The target is the GrpE protein homolog from Trichomonas vaginalis.

Target sequence: MLSSLDCLPSTFMRTFAEKAAEATQKAAEKEVAKEKKPEEKPKPTYEELEKEIKDMHNRNLFLLAEVENARRRFARLEQEMETYAVTKLAKDLLPVADNMTRIINSGTKQAVKDAIAAVQLVDAEFHNIFKRFKVEKIVSKGQKFDPKLHDAIQMVDTRGSSPSGTIIDCTTEGYKIGDRLLRAAKVVVAK

Starting minibinder: ESEEEEEFEEIYRSLMREFEKFERQEERHRRSGSSSPIMRLFPELRELLVSVLIIILIVLKKLSE

Every structure and outcome here is a computational prediction, and none comes from an experiment.

Should E18D/E44W make the binder bind worse than the starting design?

Result: Yes, far worse by prediction. Originally, binder Glu18 rests against target Pro95 and Val96, and binder Glu44 forms a salt bridge with target Arg132. Aspartate shortens the first side chain, while bulky tryptophan removes the second's charge. The variant cannot be placed reliably, and neither replacement can be blamed alone.

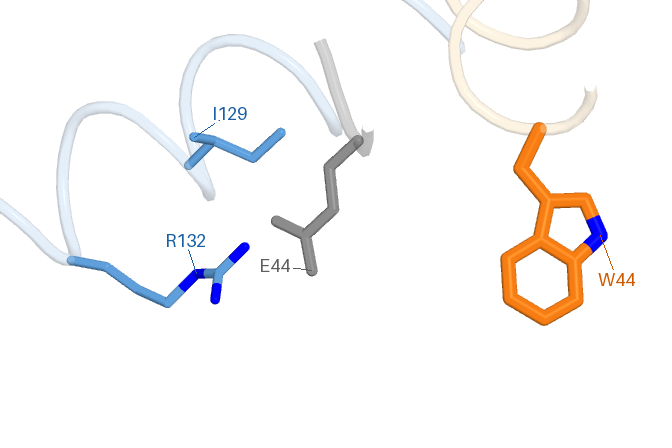
E44W, overlaid on the starting pose near target Ile129 and Arg132, with the old side chain gray, the new one orange and target residues blue. Throughout, dashed lines are the polar contacts of just the one model drawn; a bond that most other predictions lack is treated as absent in the text.

Where does P37R land relative to the starting design?

Result: Above it in predicted binding, so it becomes the current lead. In the binder's second helix, Pro37 simply leans on target Glu82. Arginine forms a salt bridge with that glutamate, hydrogen-bonds to the backbone of target Arg132 and lies against target Phe133. Its reach and charge probably outweigh binder Ile38's lost contacts with target Ala85 and Leu89.

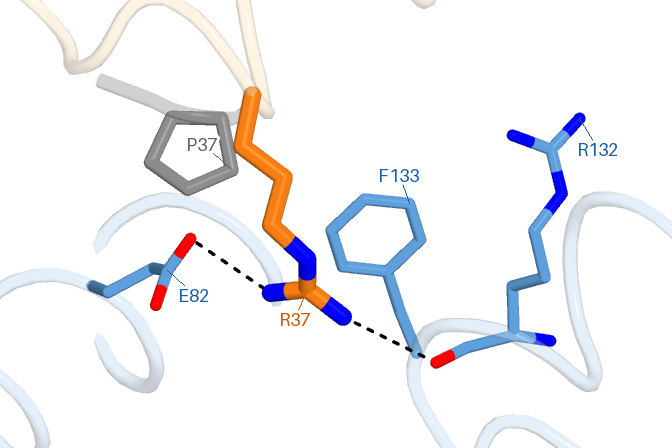
P37R with target Glu82, Arg132 and Phe133.

Could I56E give the binder a tighter hold?

Result: No, the modelled hold is far looser, and the replacement is dropped. Binder Ile56 meets target Ile103, hydrocarbon against hydrocarbon. With glutamate, no dependable binding arrangement emerges, plausibly because burying a charge against a nonpolar surface is costly.

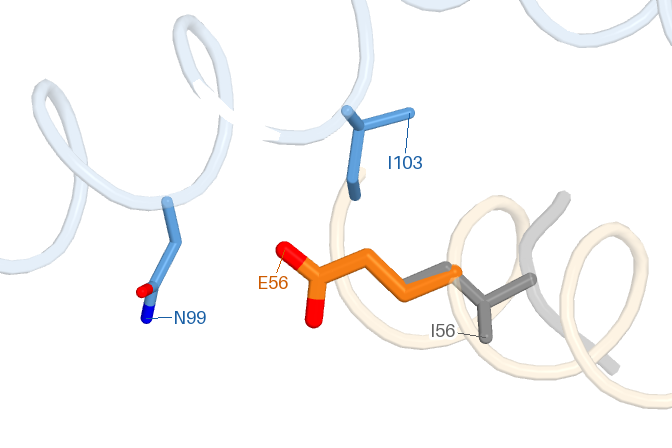
I56E with target Asn99 and Ile103.

With I38L/L49F, would the binder grip more firmly?

Result: No, it is predicted to grip much less firmly, so the current lead stays. Binder residue 38 keeps target Val86 but trades Glu82 for Ala85, while residue 49 still meets target Val96. These modest shifts do not explain the drop. The larger ring or the altered branching may fit poorly.

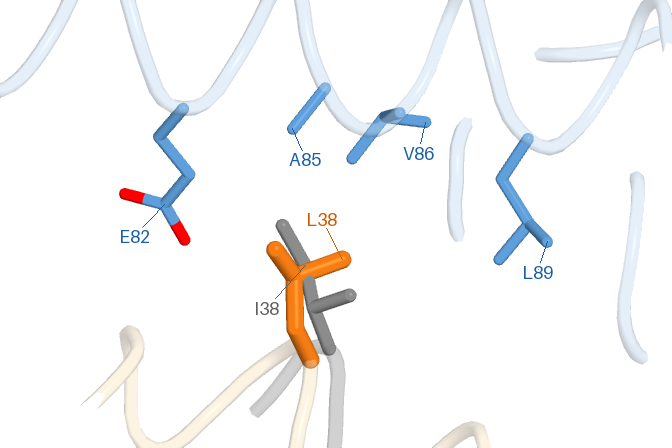
I38L with target Glu82, Ala85, Val86 and Leu89.

What consequence does E18L/F42Y have for binding?

Result: Essentially none is predicted, and the pair is set aside. Binder Leu18 covers target Pro95 and Val96 as glutamate did, and binder Tyr42 keeps phenylalanine's contact with target Leu89. Binder Lys21 gains a salt bridge to target Asp92, without net benefit. Position 18 apparently needs no charge.

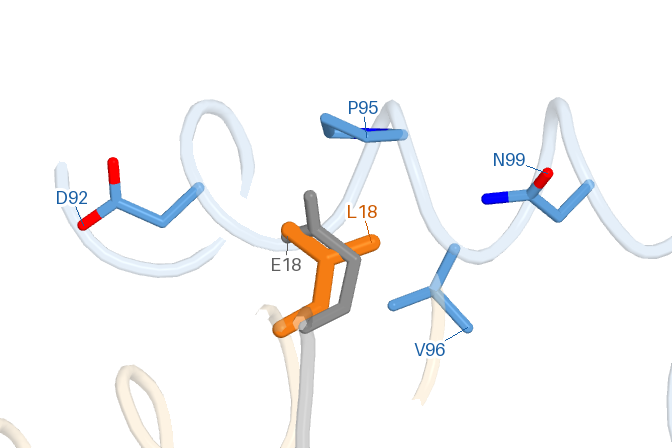
E18L with target Asp92, Pro95, Val96 and Asn99.

Should we expect E18T to bind worse than the current lead?

Result: No, it should bind better, and it takes the lead. In the binder's first helix, threonine contacts target Leu93 and Val96, where glutamate contacted Pro95 and Val96. Binder Glu7 also gains a salt bridge to target Arg102, and binder Gln25 reaches target Leu89. Since leucine brought no gain alongside F42Y, threonine's compact shape may matter more than removing the charge.

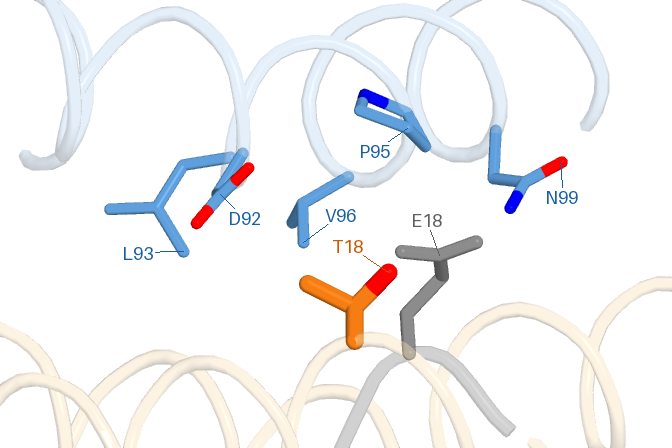
E18T with target Asp92, Leu93, Pro95, Val96 and Asn99.

Where does K21R stand against the current lead?

Result: On par in computed binding, so lysine stays. Binder Lys21 only grazes target Asp92. Arginine presses closer but forms no salt bridge, which may be why swapping one positive side chain for another achieves little.

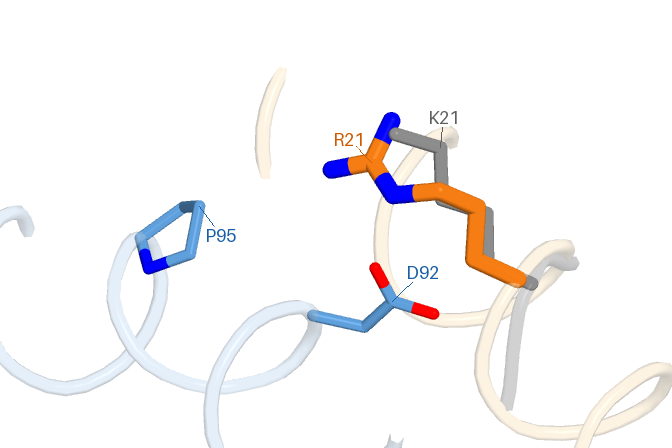
K21R with target Asp92 and Pro95.

Could L45M tighten the binder's hold?

Result: No, the predicted hold stays similar, and leucine is retained. Binder Leu45 nestles among target Leu93, Phe126 and Ile129. Flexible methionine keeps these partners and reaches target Phe130, but binder Thr18 loses target Leu93. Either nonpolar side chain seems to suit this patch.

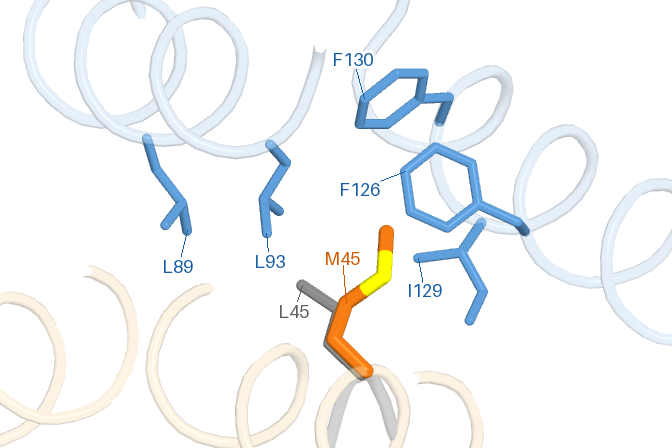
L45M with target Leu89, Leu93, Phe126, Ile129 and Phe130.

Would F8K/Q25Y make the binder hold on more firmly?

Result: No, far less firmly in the model, and both are discarded. Binder Phe8 lies against target Ile103 and Val112, whereas lysine finds no lasting partner. Binder Ile11 also loses target Arg102 and Ile103. Binder Tyr25 keeps glutamine's hydrogen bond to target Asp92 and stays against target Lys88 and Leu89, but loses the bond to Lys88's backbone. Lost nonpolar packing is a likely contributor, though the replacements' effects cannot be separated.

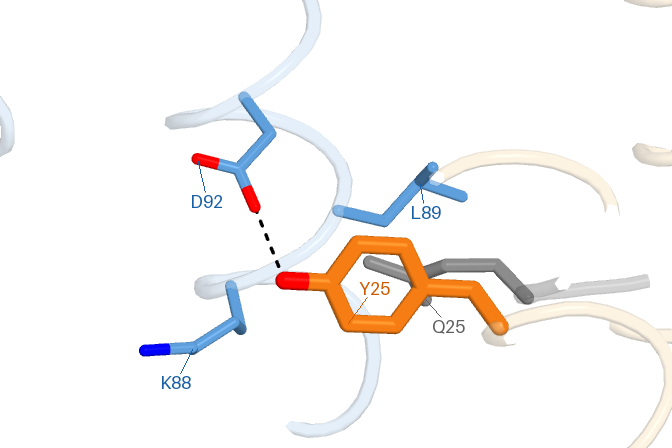
Q25Y with target Lys88, Leu89 and Asp92.

What does F8H do to binding?

Result: Predicted binding weakens, so Phe8 stays. Histidine has a ring too, but it is smaller and more polar, and fails to maintain contact with target Ile103 and Val112. Binder Ile11 again loses target Ile103, and binder Glu10 loses its salt bridge to target Arg102. A nonpolar residue here seems to anchor this stretch of the first helix.

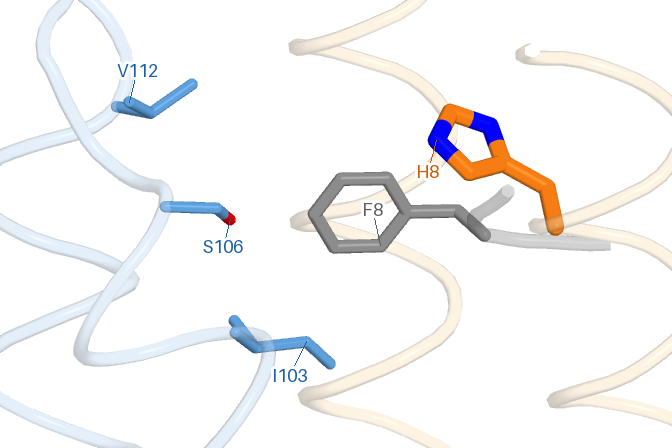
F8H with target Ile103, Ser106 and Val112.

Should I55L/V59I bind worse than the current lead?

Result: No, it is predicted to bind better and becomes the current lead. Late in the binder's second helix, Leu55 preserves isoleucine's contacts with target Ala115, Ala118 and Val119. Binder Ile59, larger than valine, keeps target Val112 and adds Ala115. Binder Lys62 and Leu63 also engage target Val112 and Lys109, respectively. The pair may fit more snugly over this surface of small side chains, though neither replacement is tested alone.

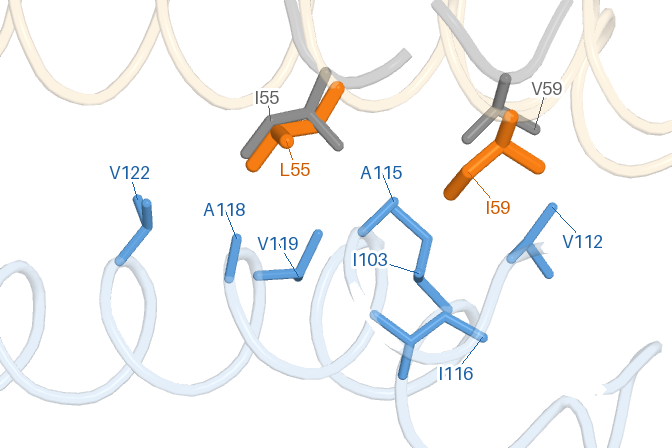
I55L/V59I with target residues including Val112, Ala115, Ala118 and Val119.

Where does F8M/I56V land relative to the current lead?

Result: Level with it by prediction, and neither is kept. Binder Met8 meets target Ile103 as phenylalanine does, while binder Val56 only brushes Ile103, having less reach than isoleucine. Set beside the lysine, histidine and glutamate variants, this suggests that nonpolar character matters more than exact shape at these positions.

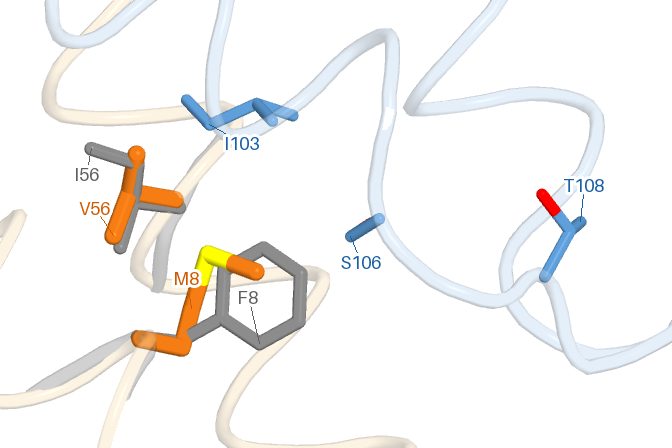
F8M/I56V with target Ile103, Ser106 and Thr108.

Could L45M give a tighter hold now that the lead carries I55L/V59I?

Result: No, the computed hold is again similar, and Leu45 remains. Methionine once more adds target Phe130 to Leu93, Phe126 and Ile129, while binder Thr18 loses target Leu93. The gain and loss may simply cancel.

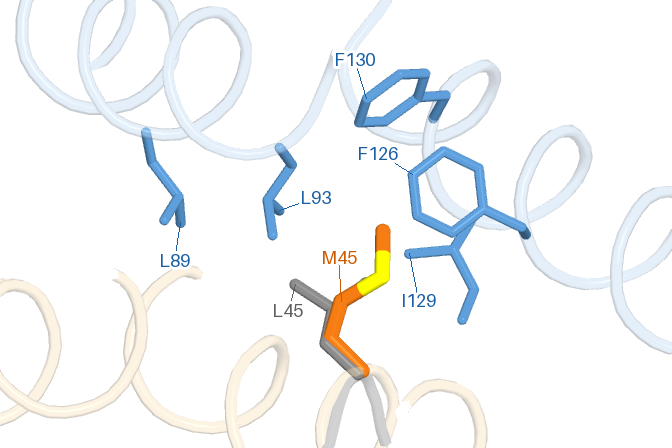
L45M with target Leu89, Leu93, Phe126, Ile129 and Phe130.

With L49I, would the binder grip more firmly?

Result: No, it is expected to grip about as firmly, so the current lead stands. Both isomers contact target Val96 from the binder's second helix. Moving the branch point appears harmless when size and nonpolar character are preserved.

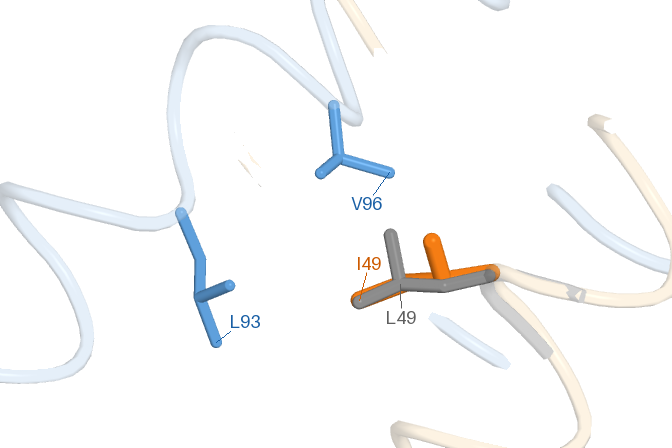
L49I with target Leu93 and Val96.

What consequence does F22L have for binding?

Result: Predicted binding hardly changes, and phenylalanine is kept. Binder Phe22 rests on target Leu93, whereas the smaller leucine only skims target Leu89 and Leu93. Binder Thr18 loses its Leu93 contact too. The ring's packing therefore seems dispensable.

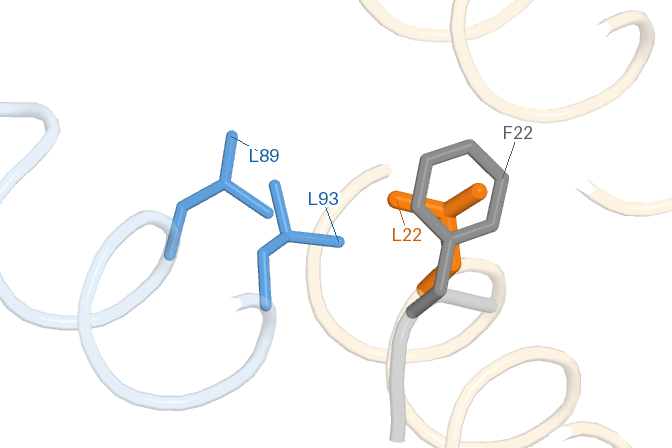
F22L with target Leu89 and Leu93.

Should L15T bind worse than the current lead?

Result: No, about the same by prediction, and it is not adopted. Binder Leu15 lies against target Val96 and Asn99. Threonine gives up that packing but hydrogen-bonds to Asn99, which may compensate.

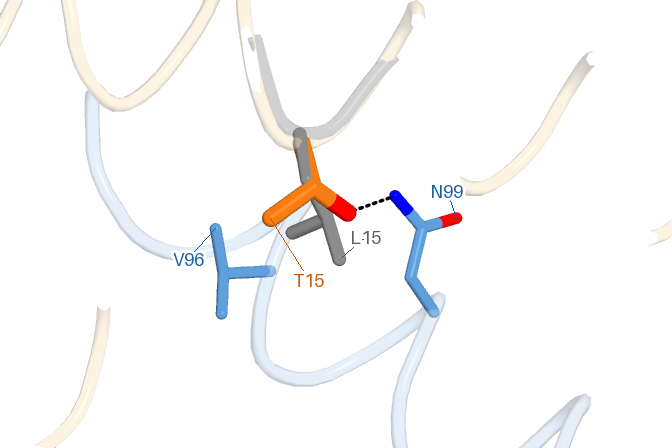
L15T with target Val96 and Asn99.

The best design overall comes from round 11 and carries E18T/P37R/I55L/V59I. It is predicted to bind far better than the starting design, with a confidently modelled interface.

Final sequence: ESEEEEEFEEIYRSLMRTFEKFERQEERHRRSGSSSRIMRLFPELRELLVSVLILILIILKKLSE

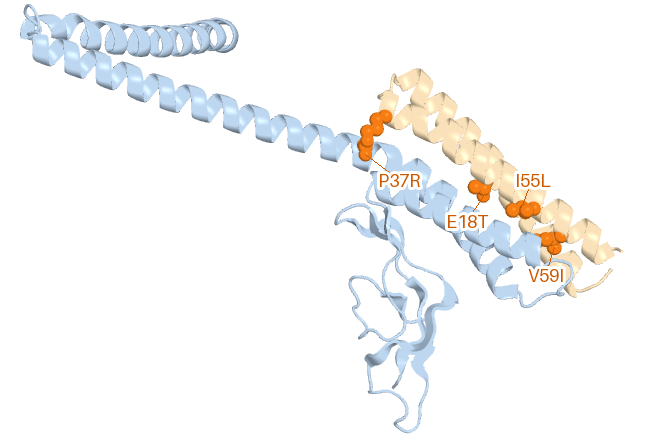
The final complex, with the target pale blue, the binder pale orange and the replaced side chains as orange spheres.

What, then, does this target want from a binder? The predictions favor a continuous nonpolar face across both helices. Binder Leu45, Leu48, Leu49 and Val52 cover the target surface formed by Leu93, Val96, Met100, Val122, Phe126 and Ile129. Binder positions 8, 11 and 56 gather around target Ile103, and binder Leu55 and Ile59 together suit the patch from target Val112 to Val119.

Around that face, the predictions favor arginine at binder position 37, reaching target Glu82 and the Arg132 backbone, and compact threonine at binder position 18, against target Leu93 and Val96. The best design also pairs binder Glu7 and Glu10 with target Arg102, and binder Glu44 with target Arg132, though these bridges are never tested alone.

Binder positions 15, 21, 22, 45 and 49 tolerate certain replacements without predicted gain. The predictions argue against polar or charged side chains at binder positions 8 and 56. They also disfavor E18D/E44W, I38L/L49F and F8K/Q25Y, each of which places a new aromatic ring at the interface, although the ring is never isolated as the cause.